Antibody variants against a bacterial DUF2442 domain-containing protein

The target is a bacterial DUF2442 domain-containing protein, with this sequence: MFYKIKNVNLLSEYNLLIEFQNNVKKIYDVKPLIEKYSSFKDLINIKGLFKQVKIDKGGYGISWNDNIDLSCNTLWNEGRLI

The starting antibody Fv, with VH and VL each numbered sequentially, is: VH: QVQLVQSGAEVKKPGASVKVSCKAFGYTFTSYFMHWVRQAPGQGLEWVGWILITVGYPNYAQKFQGRVTMTRDTSISTAYMELSRLRSDDTAVYYCARGLPGGSGMYSPGYWGQGTMVTVSS VL: DIQMTQSPSSVSASVGDRVTIACRASQSISNELNWYQQRPGKAPQLLIYAATNLQSGVPSRFSGSGSGTDFTLTINSLQPEDFATYYCQQSYYYLVTFGGGTKLEIK

Structure prediction before any mutation:
Amino acid sequence: MFYKIKNVNLLSEYNLLIEFQNNVKKIYDVKPLIEKYSSFKDLINIKGLFKQVKIDKGGYGISWNDNIDLSCNTLWNEGRLI
Amino acid sequence: QVQLVQSGAEVKKPGASVKVSCKAFGYTFTSYFMHWVRQAPGQGLEWVGWILITVGYPNYAQKFQGRVTMTRDTSISTAYMELSRLRSDDTAVYYCARGLPGGSGMYSPGYWGQGTMVTVSS
Amino acid sequence: DIQMTQSPSSVSASVGDRVTIACRASQSISNELNWYQQRPGKAPQLLIYAATNLQSGVPSRFSGSGSGTDFTLTINSLQPEDFATYYCQQSYYYLVTFGGGTKLEIK
């Protein structure tokens, strides 16, 4: 099942509020990825990078740059329903 | 220093509405949940709901659905709770409380306001 | 909804005593359980979050344990300021719930 992303908002401590096209909202905690993967550590190490998150063309993911992204499937399956 | 300052005590008649304010200091207001919790005299804590300040999105306990509205004004860092069609059993102290940071902390009321006494009597 | 059951509803103890307070969830909540202290006439204050972590400024005589459905707050060597009401609260589910409270009184 594939749900396109409609909106992304920043929350405290590297959390994201994700709204899907079906109006479901989930909160995704990026911090475990920052701790686990060297590419995600740039979100802490580069000032202002975390705030630059954008929805990918077509709504099938989000990206901070060419090296750091998350699929909508990951956000849907691992996000916490609110 | 995180600080939440609530509006003053209210005395209301049954059938009226009350709107309690909660002004936030010392943190990024828009990045957190704000909880509302009430306590009737001599009773325990009862969760009323939360509002995700970032987008103004609330969730309410089933008991209050249709009678409570939670809003915020980000320009003055203030959250509001309005309870309508008041009854005598709505007499309580109403607290605002900011959630803890992070995904695991959002449903955890961490920093509390001083409380607002709302008395409903004929 | 996740129901939180505290026991006992009240306890009498003396300064210096060790007291334990139990909290049971109606379903597993992993470690997502908080403890609050409320002194008479005051707002609640967070003591412990995520079952075991002391909030900043909380004395080390307080400790929390448990996971899943069964949780315990322990107070070692009670002090006069510890006579208060204690609440558990689950943070696992977005519809927040509190336990009924445990009143700790001077014997």

Every structure and change in binding described here is computed, and none has been measured.

We begin with VH Y57, a tyrosine in CDR-H2 that rests against the target's K25 and I82. Would you expect Y57F to destabilise the complex? No, its predicted stability stays about the same, and the starting design remains our baseline. Phenylalanine touches the same residues, which suggests that the tyrosine's hydroxyl adds little.

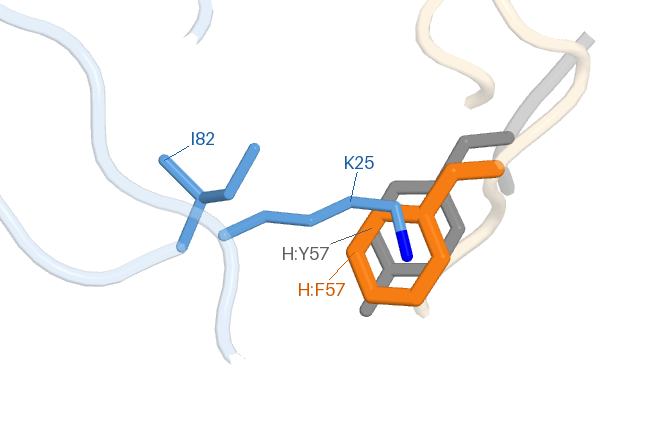
VH Y57F is shown beside target K25 and I82, with the old side chain in gray, the new one in orange and the target's residues in blue. Each close-up shows one of several predicted models, with close polar atoms joined by dashes; the text follows the consensus of the predictions, so the two can differ.

In the same loop, VH L52 lies against the target's L17, a strand residue. Does L52F reduce the antibody's affinity? Yes, predicted affinity falls sharply, so we keep the leucine. The phenylalanine cannot be placed with confidence, leaving no new contacts to interpret. One possibility is that a rigid aromatic ring is too bulky for the space that leucine fills.

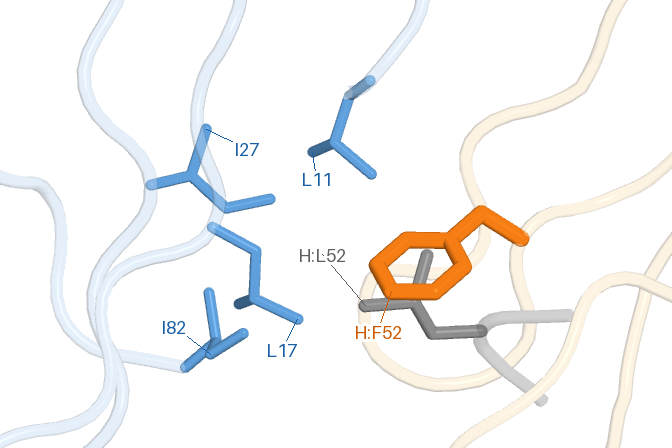
VH L52F is shown with target L11, L17, I27 and I82.

VH T54, also in CDR-H2, touches the target's N9 and L11. What's the verdict on T54V, which replaces a hydroxyl with a methyl group? Favourable: modelled binding improves greatly, and this variant becomes the baseline. Valine still touches N9, though no longer L11, and elsewhere VH M106 gains contact with target I82. Those shifts hardly explain so large a gain. Since the two side chains have nearly the same shape, a plausible reason is that valine avoids the cost of partly burying a hydroxyl that has no hydrogen-bond partner.

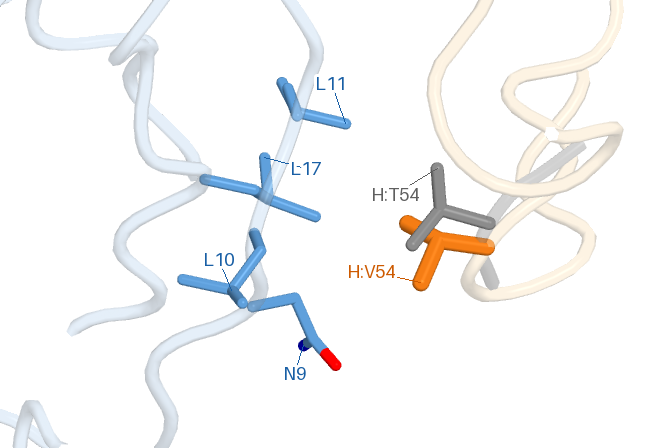
VH T54V is shown with target N9, L10, L11 and L17.

Over in CDR-H1, VH Y32 leans on the target's S12. Is Y32R harmful or helpful? Very harmful, according to the prediction, and the tyrosine stays. No reliable position emerges for the arginine, so any explanation is tentative. A flexible, charged side chain may be a poor replacement for the broad, flat surface of a ring.

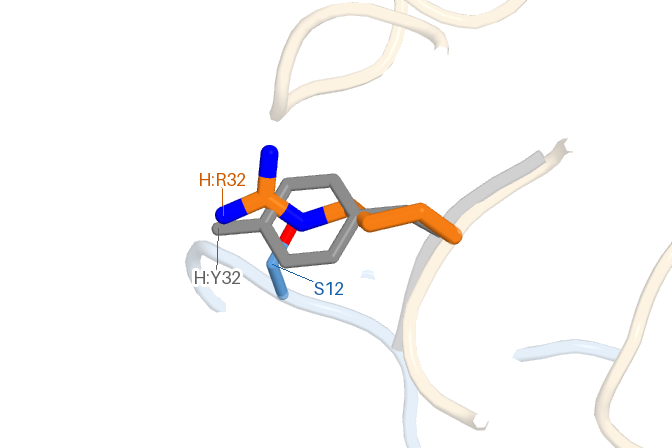
VH Y32R is shown beside target S12.

VH G99, in CDR-H3, has no lasting contact with the target. Would the G99S variant hurt the antibody's grip? No, it is expected to improve it, and the serine joins V54 in the baseline. Serine makes no consistent target contact either, so direct contacts do not explain the gain. Glycine allows a backbone unusual freedom, and replacing it may help the loop settle into the shape it needs for binding.

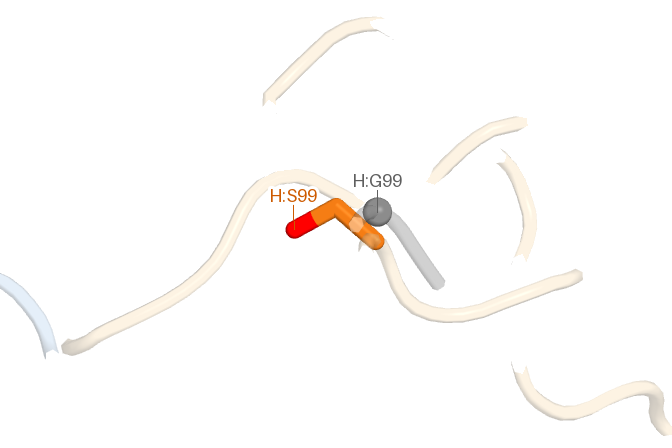
VH G99S is shown with no target residue near enough to be drawn.

Further along CDR-H3, VH M106 now sits against the target's R80 and I82. Would you expect M106W to destabilise the complex? No, computed stability is roughly unchanged, and we retain methionine. Tryptophan meets a different patch of the target, made of L11, N15 and I27. Meanwhile, the backbone hydrogen bonds from VH G102 to target S12 and from VH G103 to target N15 disappear. The large ring's new packing may just offset what the loop gives up.

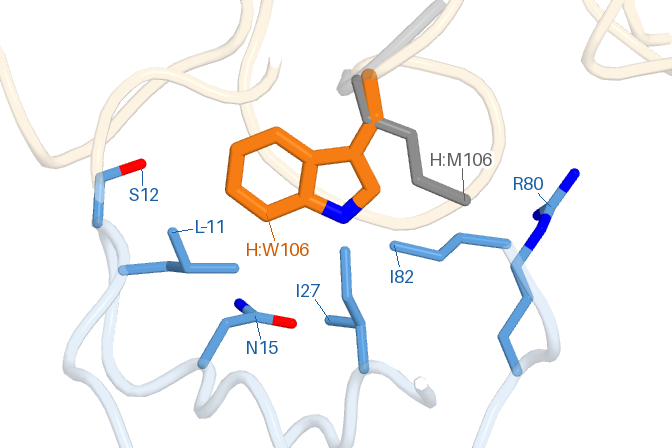
VH M106W is shown with target L11, S12, N15, I27, R80 and I82.

The next step returns to VH Y32 and its contact with target S12. Does Y32V reduce affinity? Yes, the predicted drop is large, and the baseline keeps its tyrosine. Valine only grazes S12, and the neighbouring VH S31 loses contact with target L11, although VH Y107 gains contact with target R80. Both a long, charged replacement and a short, nonpolar one fare badly here, suggesting that the size and shape of tyrosine help support this part of the interface.

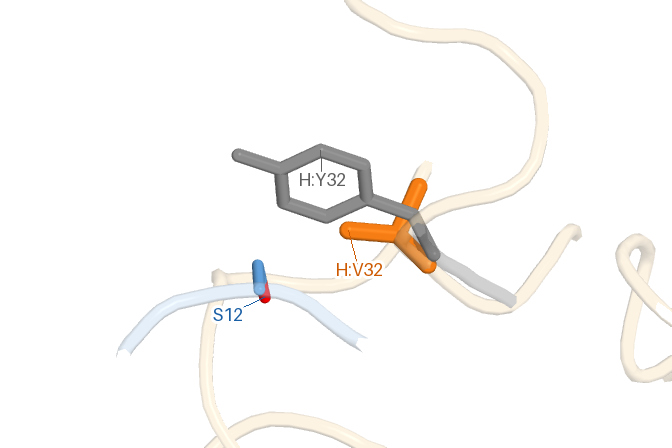
VH Y32V is shown beside target S12.

Now consider VL Y94, in CDR-L3, which makes no sustained contact with the target. What's the verdict on Y94R? Favourable, with stronger predicted binding, so we carry it forward alongside VH V54 and S99. The arginine only brushes target I82, which is too little to explain the result by packing. However, I82 ends the target chain as modelled, and a positive side chain may be attracted to its terminal carboxylate. If the natural protein continues beyond this point, that attraction would not carry over.

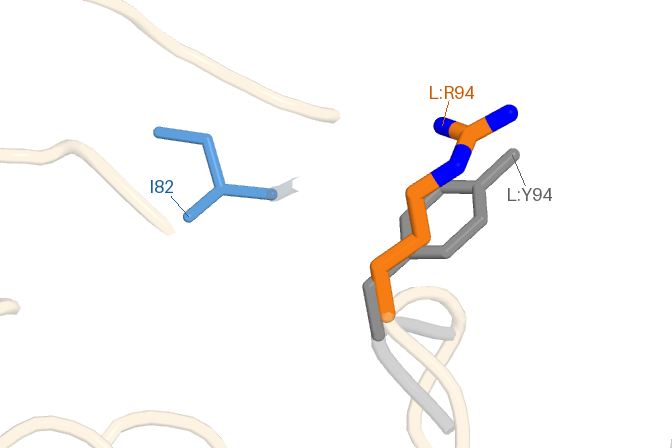
VL Y94R is shown beside target I82.

Back in CDR-H2, VH Y57 still lies against target K25 and I82. Is Y57Q, which removes the ring altogether, harmful or helpful? Neither, in the prediction, and the baseline stands. Glutamine loses I82 but stays against K25 and forms a hydrogen bond with it. A polar contact might compensate for lost packing, or the ring may simply contribute little.

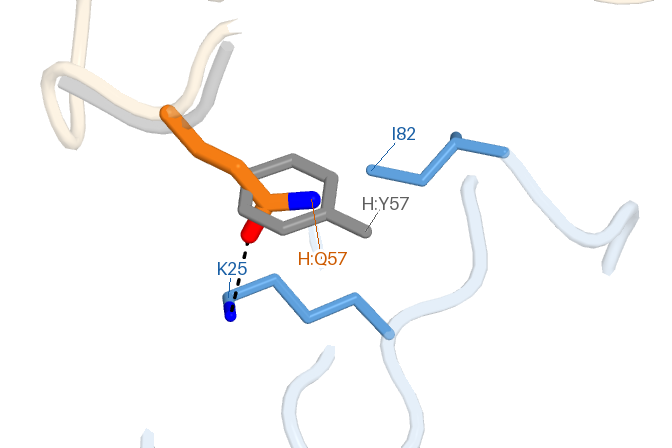
VH Y57Q is shown with target K25 and I82.

Suppose that same tyrosine, touching target K25 and I82, becomes a leucine, whose side chain has no ring and cannot form hydrogen bonds. Would VH Y57L hurt the antibody's grip? No, binding is predicted to hold steady, and again the tyrosine is kept. Leucine contacts K25 alone. Tyrosine, phenylalanine, glutamine and leucine all reach that lysine and fare alike, so neither aromatic character, a hydrogen bond nor contact with I82 seems necessary at this position.

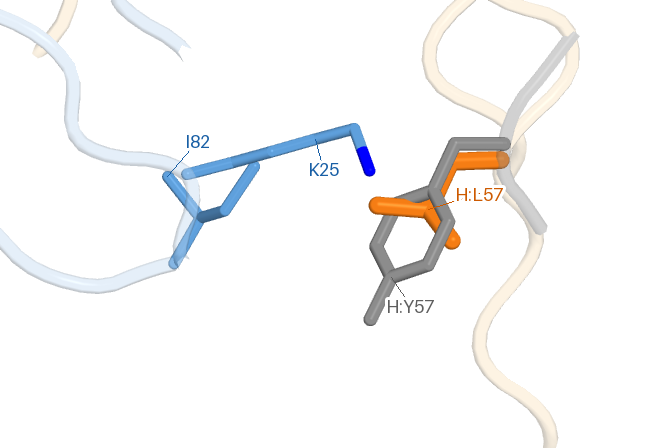
VH Y57L is shown with target K25 and I82.

VH P101, in CDR-H3, rests against E13 in a loop of the target. Would you expect P101N to destabilise the complex? No, the modelled complex is about as stable as before, and proline remains in the baseline. Asparagine keeps the contact with E13 and adds a hydrogen bond to it. Elsewhere, VH V54 picks up target L11, while the VH G103 backbone loses its hydrogen bond to target N15. These changes may cancel out. A new hydrogen bond also often brings little net benefit, because both partners must give up bonds to water.

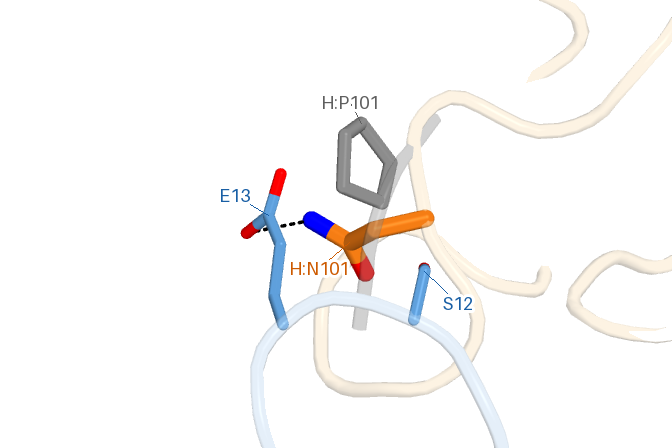
VH P101N is shown with target S12 and E13.

VH V55, in CDR-H2, shares the target's L17 with VH L52. Does V55S reduce affinity? Yes, computed affinity decreases, so the valine stays. Serine scarcely reaches L17, and the likely cost is the loss of nonpolar surface against that leucine. Compare the neighbouring VH position 54: at both sites, the predictions prefer valine to a small side chain bearing a hydroxyl.

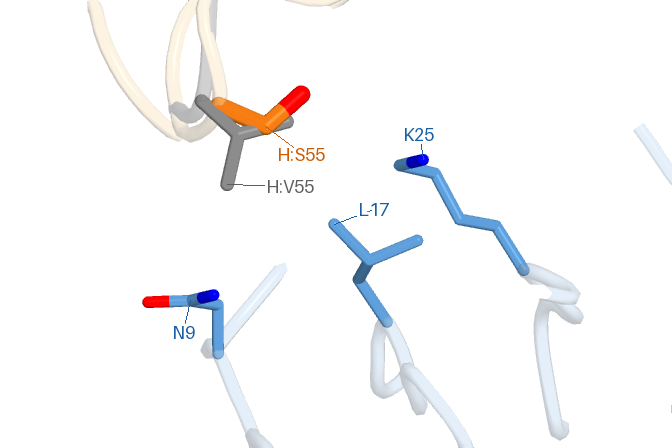
VH V55S is shown with target N9, L17 and K25.

VH S31, in CDR-H1, touches target L11 and S12, and its backbone forms a hydrogen bond with the backbone of S12. What's the verdict on S31G? Neutral: predicted binding is essentially unchanged, and the substitution is not carried forward. Glycine gives up the packing, but its backbone keeps the existing bond and makes a further one to S12, while VH V54 gains contact with target L11. This position seems to work mainly through its backbone, which would explain why the side chain can go.

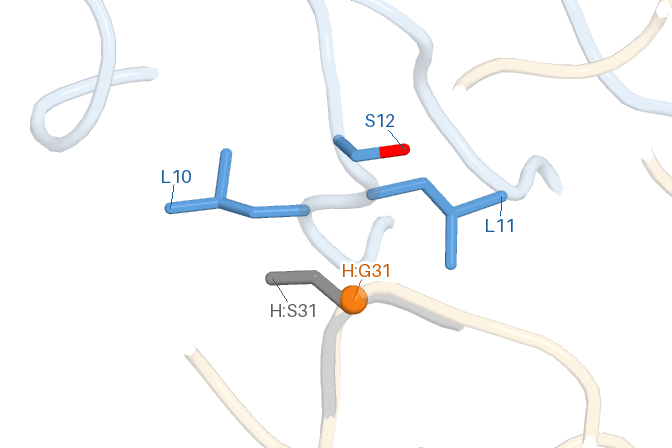
VH S31G is shown with target L10, L11 and S12.

In CDR-L3, VL Y92 uses its backbone to form a hydrogen bond with the target's R80. Is Y92R harmful or helpful? Apparently neither, as modelled binding is much the same, and we keep the tyrosine. The backbone bond survives, and VL R94 gains a hydrogen bond to the backbone of target I82. You might worry about repulsion between the new arginine and R80, but a contact made through the backbone may leave the side chain free to point elsewhere.

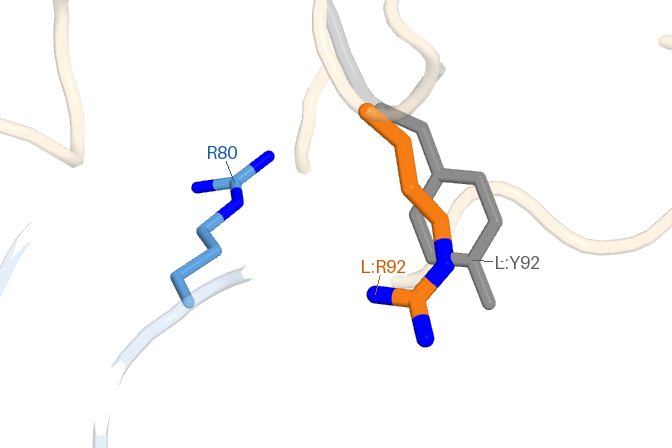
VL Y92R is shown beside target R80.

VH S104, in CDR-H3, makes only glancing contact with target R80. Would S104N hurt the antibody's grip? No, binding is expected to stay about level, and the baseline is unchanged. Asparagine also just skims R80, so exchanging one small polar side chain for another probably alters little that the target encounters.

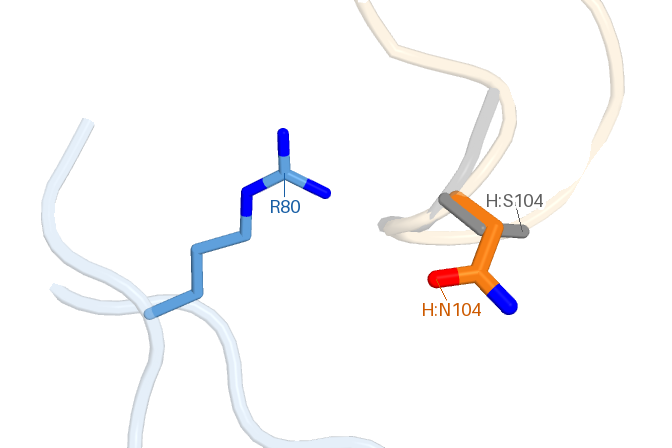
VH S104N is shown beside target R80.

The best design overall combines VH T54V, VH G99S and VL Y94R. It is predicted to bind far better than the starting antibody, and its interface is modelled with confidence.

Its sequence is: VH: QVQLVQSGAEVKKPGASVKVSCKAFGYTFTSYFMHWVRQAPGQGLEWVGWILIVVGYPNYAQKFQGRVTMTRDTSISTAYMELSRLRSDDTAVYYCARSLPGGSGMYSPGYWGQGTMVTVSS VL: DIQMTQSPSSVSASVGDRVTIACRASQSISNELNWYQQRPGKAPQLLIYAATNLQSGVPSRFSGSGSGTDFTLTINSLQPEDFATYYCQQSYYRLVTFGGGTKLEIK

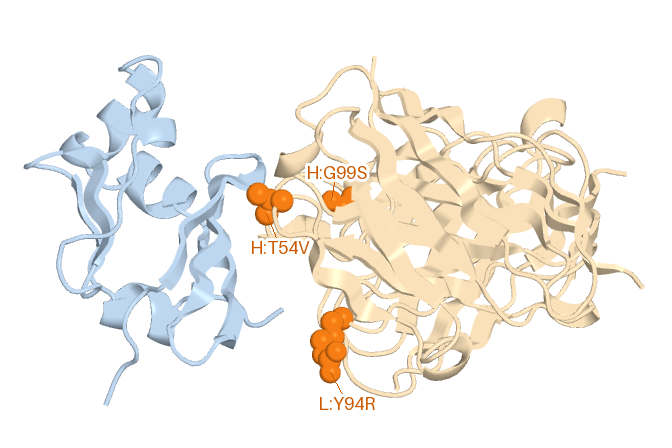
The whole final complex is shown with the target in pale blue, the antibody in pale orange and the side chains at VH T54V, VH G99S and VL Y94R as orange spheres.

So what does this target want from a binder? Along its strands, the predictions favour compact, nonpolar side chains from CDR-H2: VH L52 and V55 against target L17, and VH V54 against target N9. They also favour tyrosine at VH 32, against target S12. Away from the close packing, they prefer serine to glycine at VH 99 and arginine to tyrosine at VL 94, perhaps for loop shape and charge respectively.

The modelled interface also includes backbone hydrogen bonds from VH S31 and G102 to target S12, from VH G103 to target N15, and from VL Y92 to target R80. VH F33 lies against target I27, and VL E32 forms a salt bridge with target R80, although no step tests either side chain. There is room for variation at VH 31, 57, 101, 104 and 106 and at VL 92, where the substitutions tried leave predicted binding about the same, even when they add a hydrogen bond. What the predictions discourage is a bulky ring at VH 52, a small hydroxyl-bearing side chain at VH 54 or 55, and trading the tyrosine at VH 32 for arginine or valine.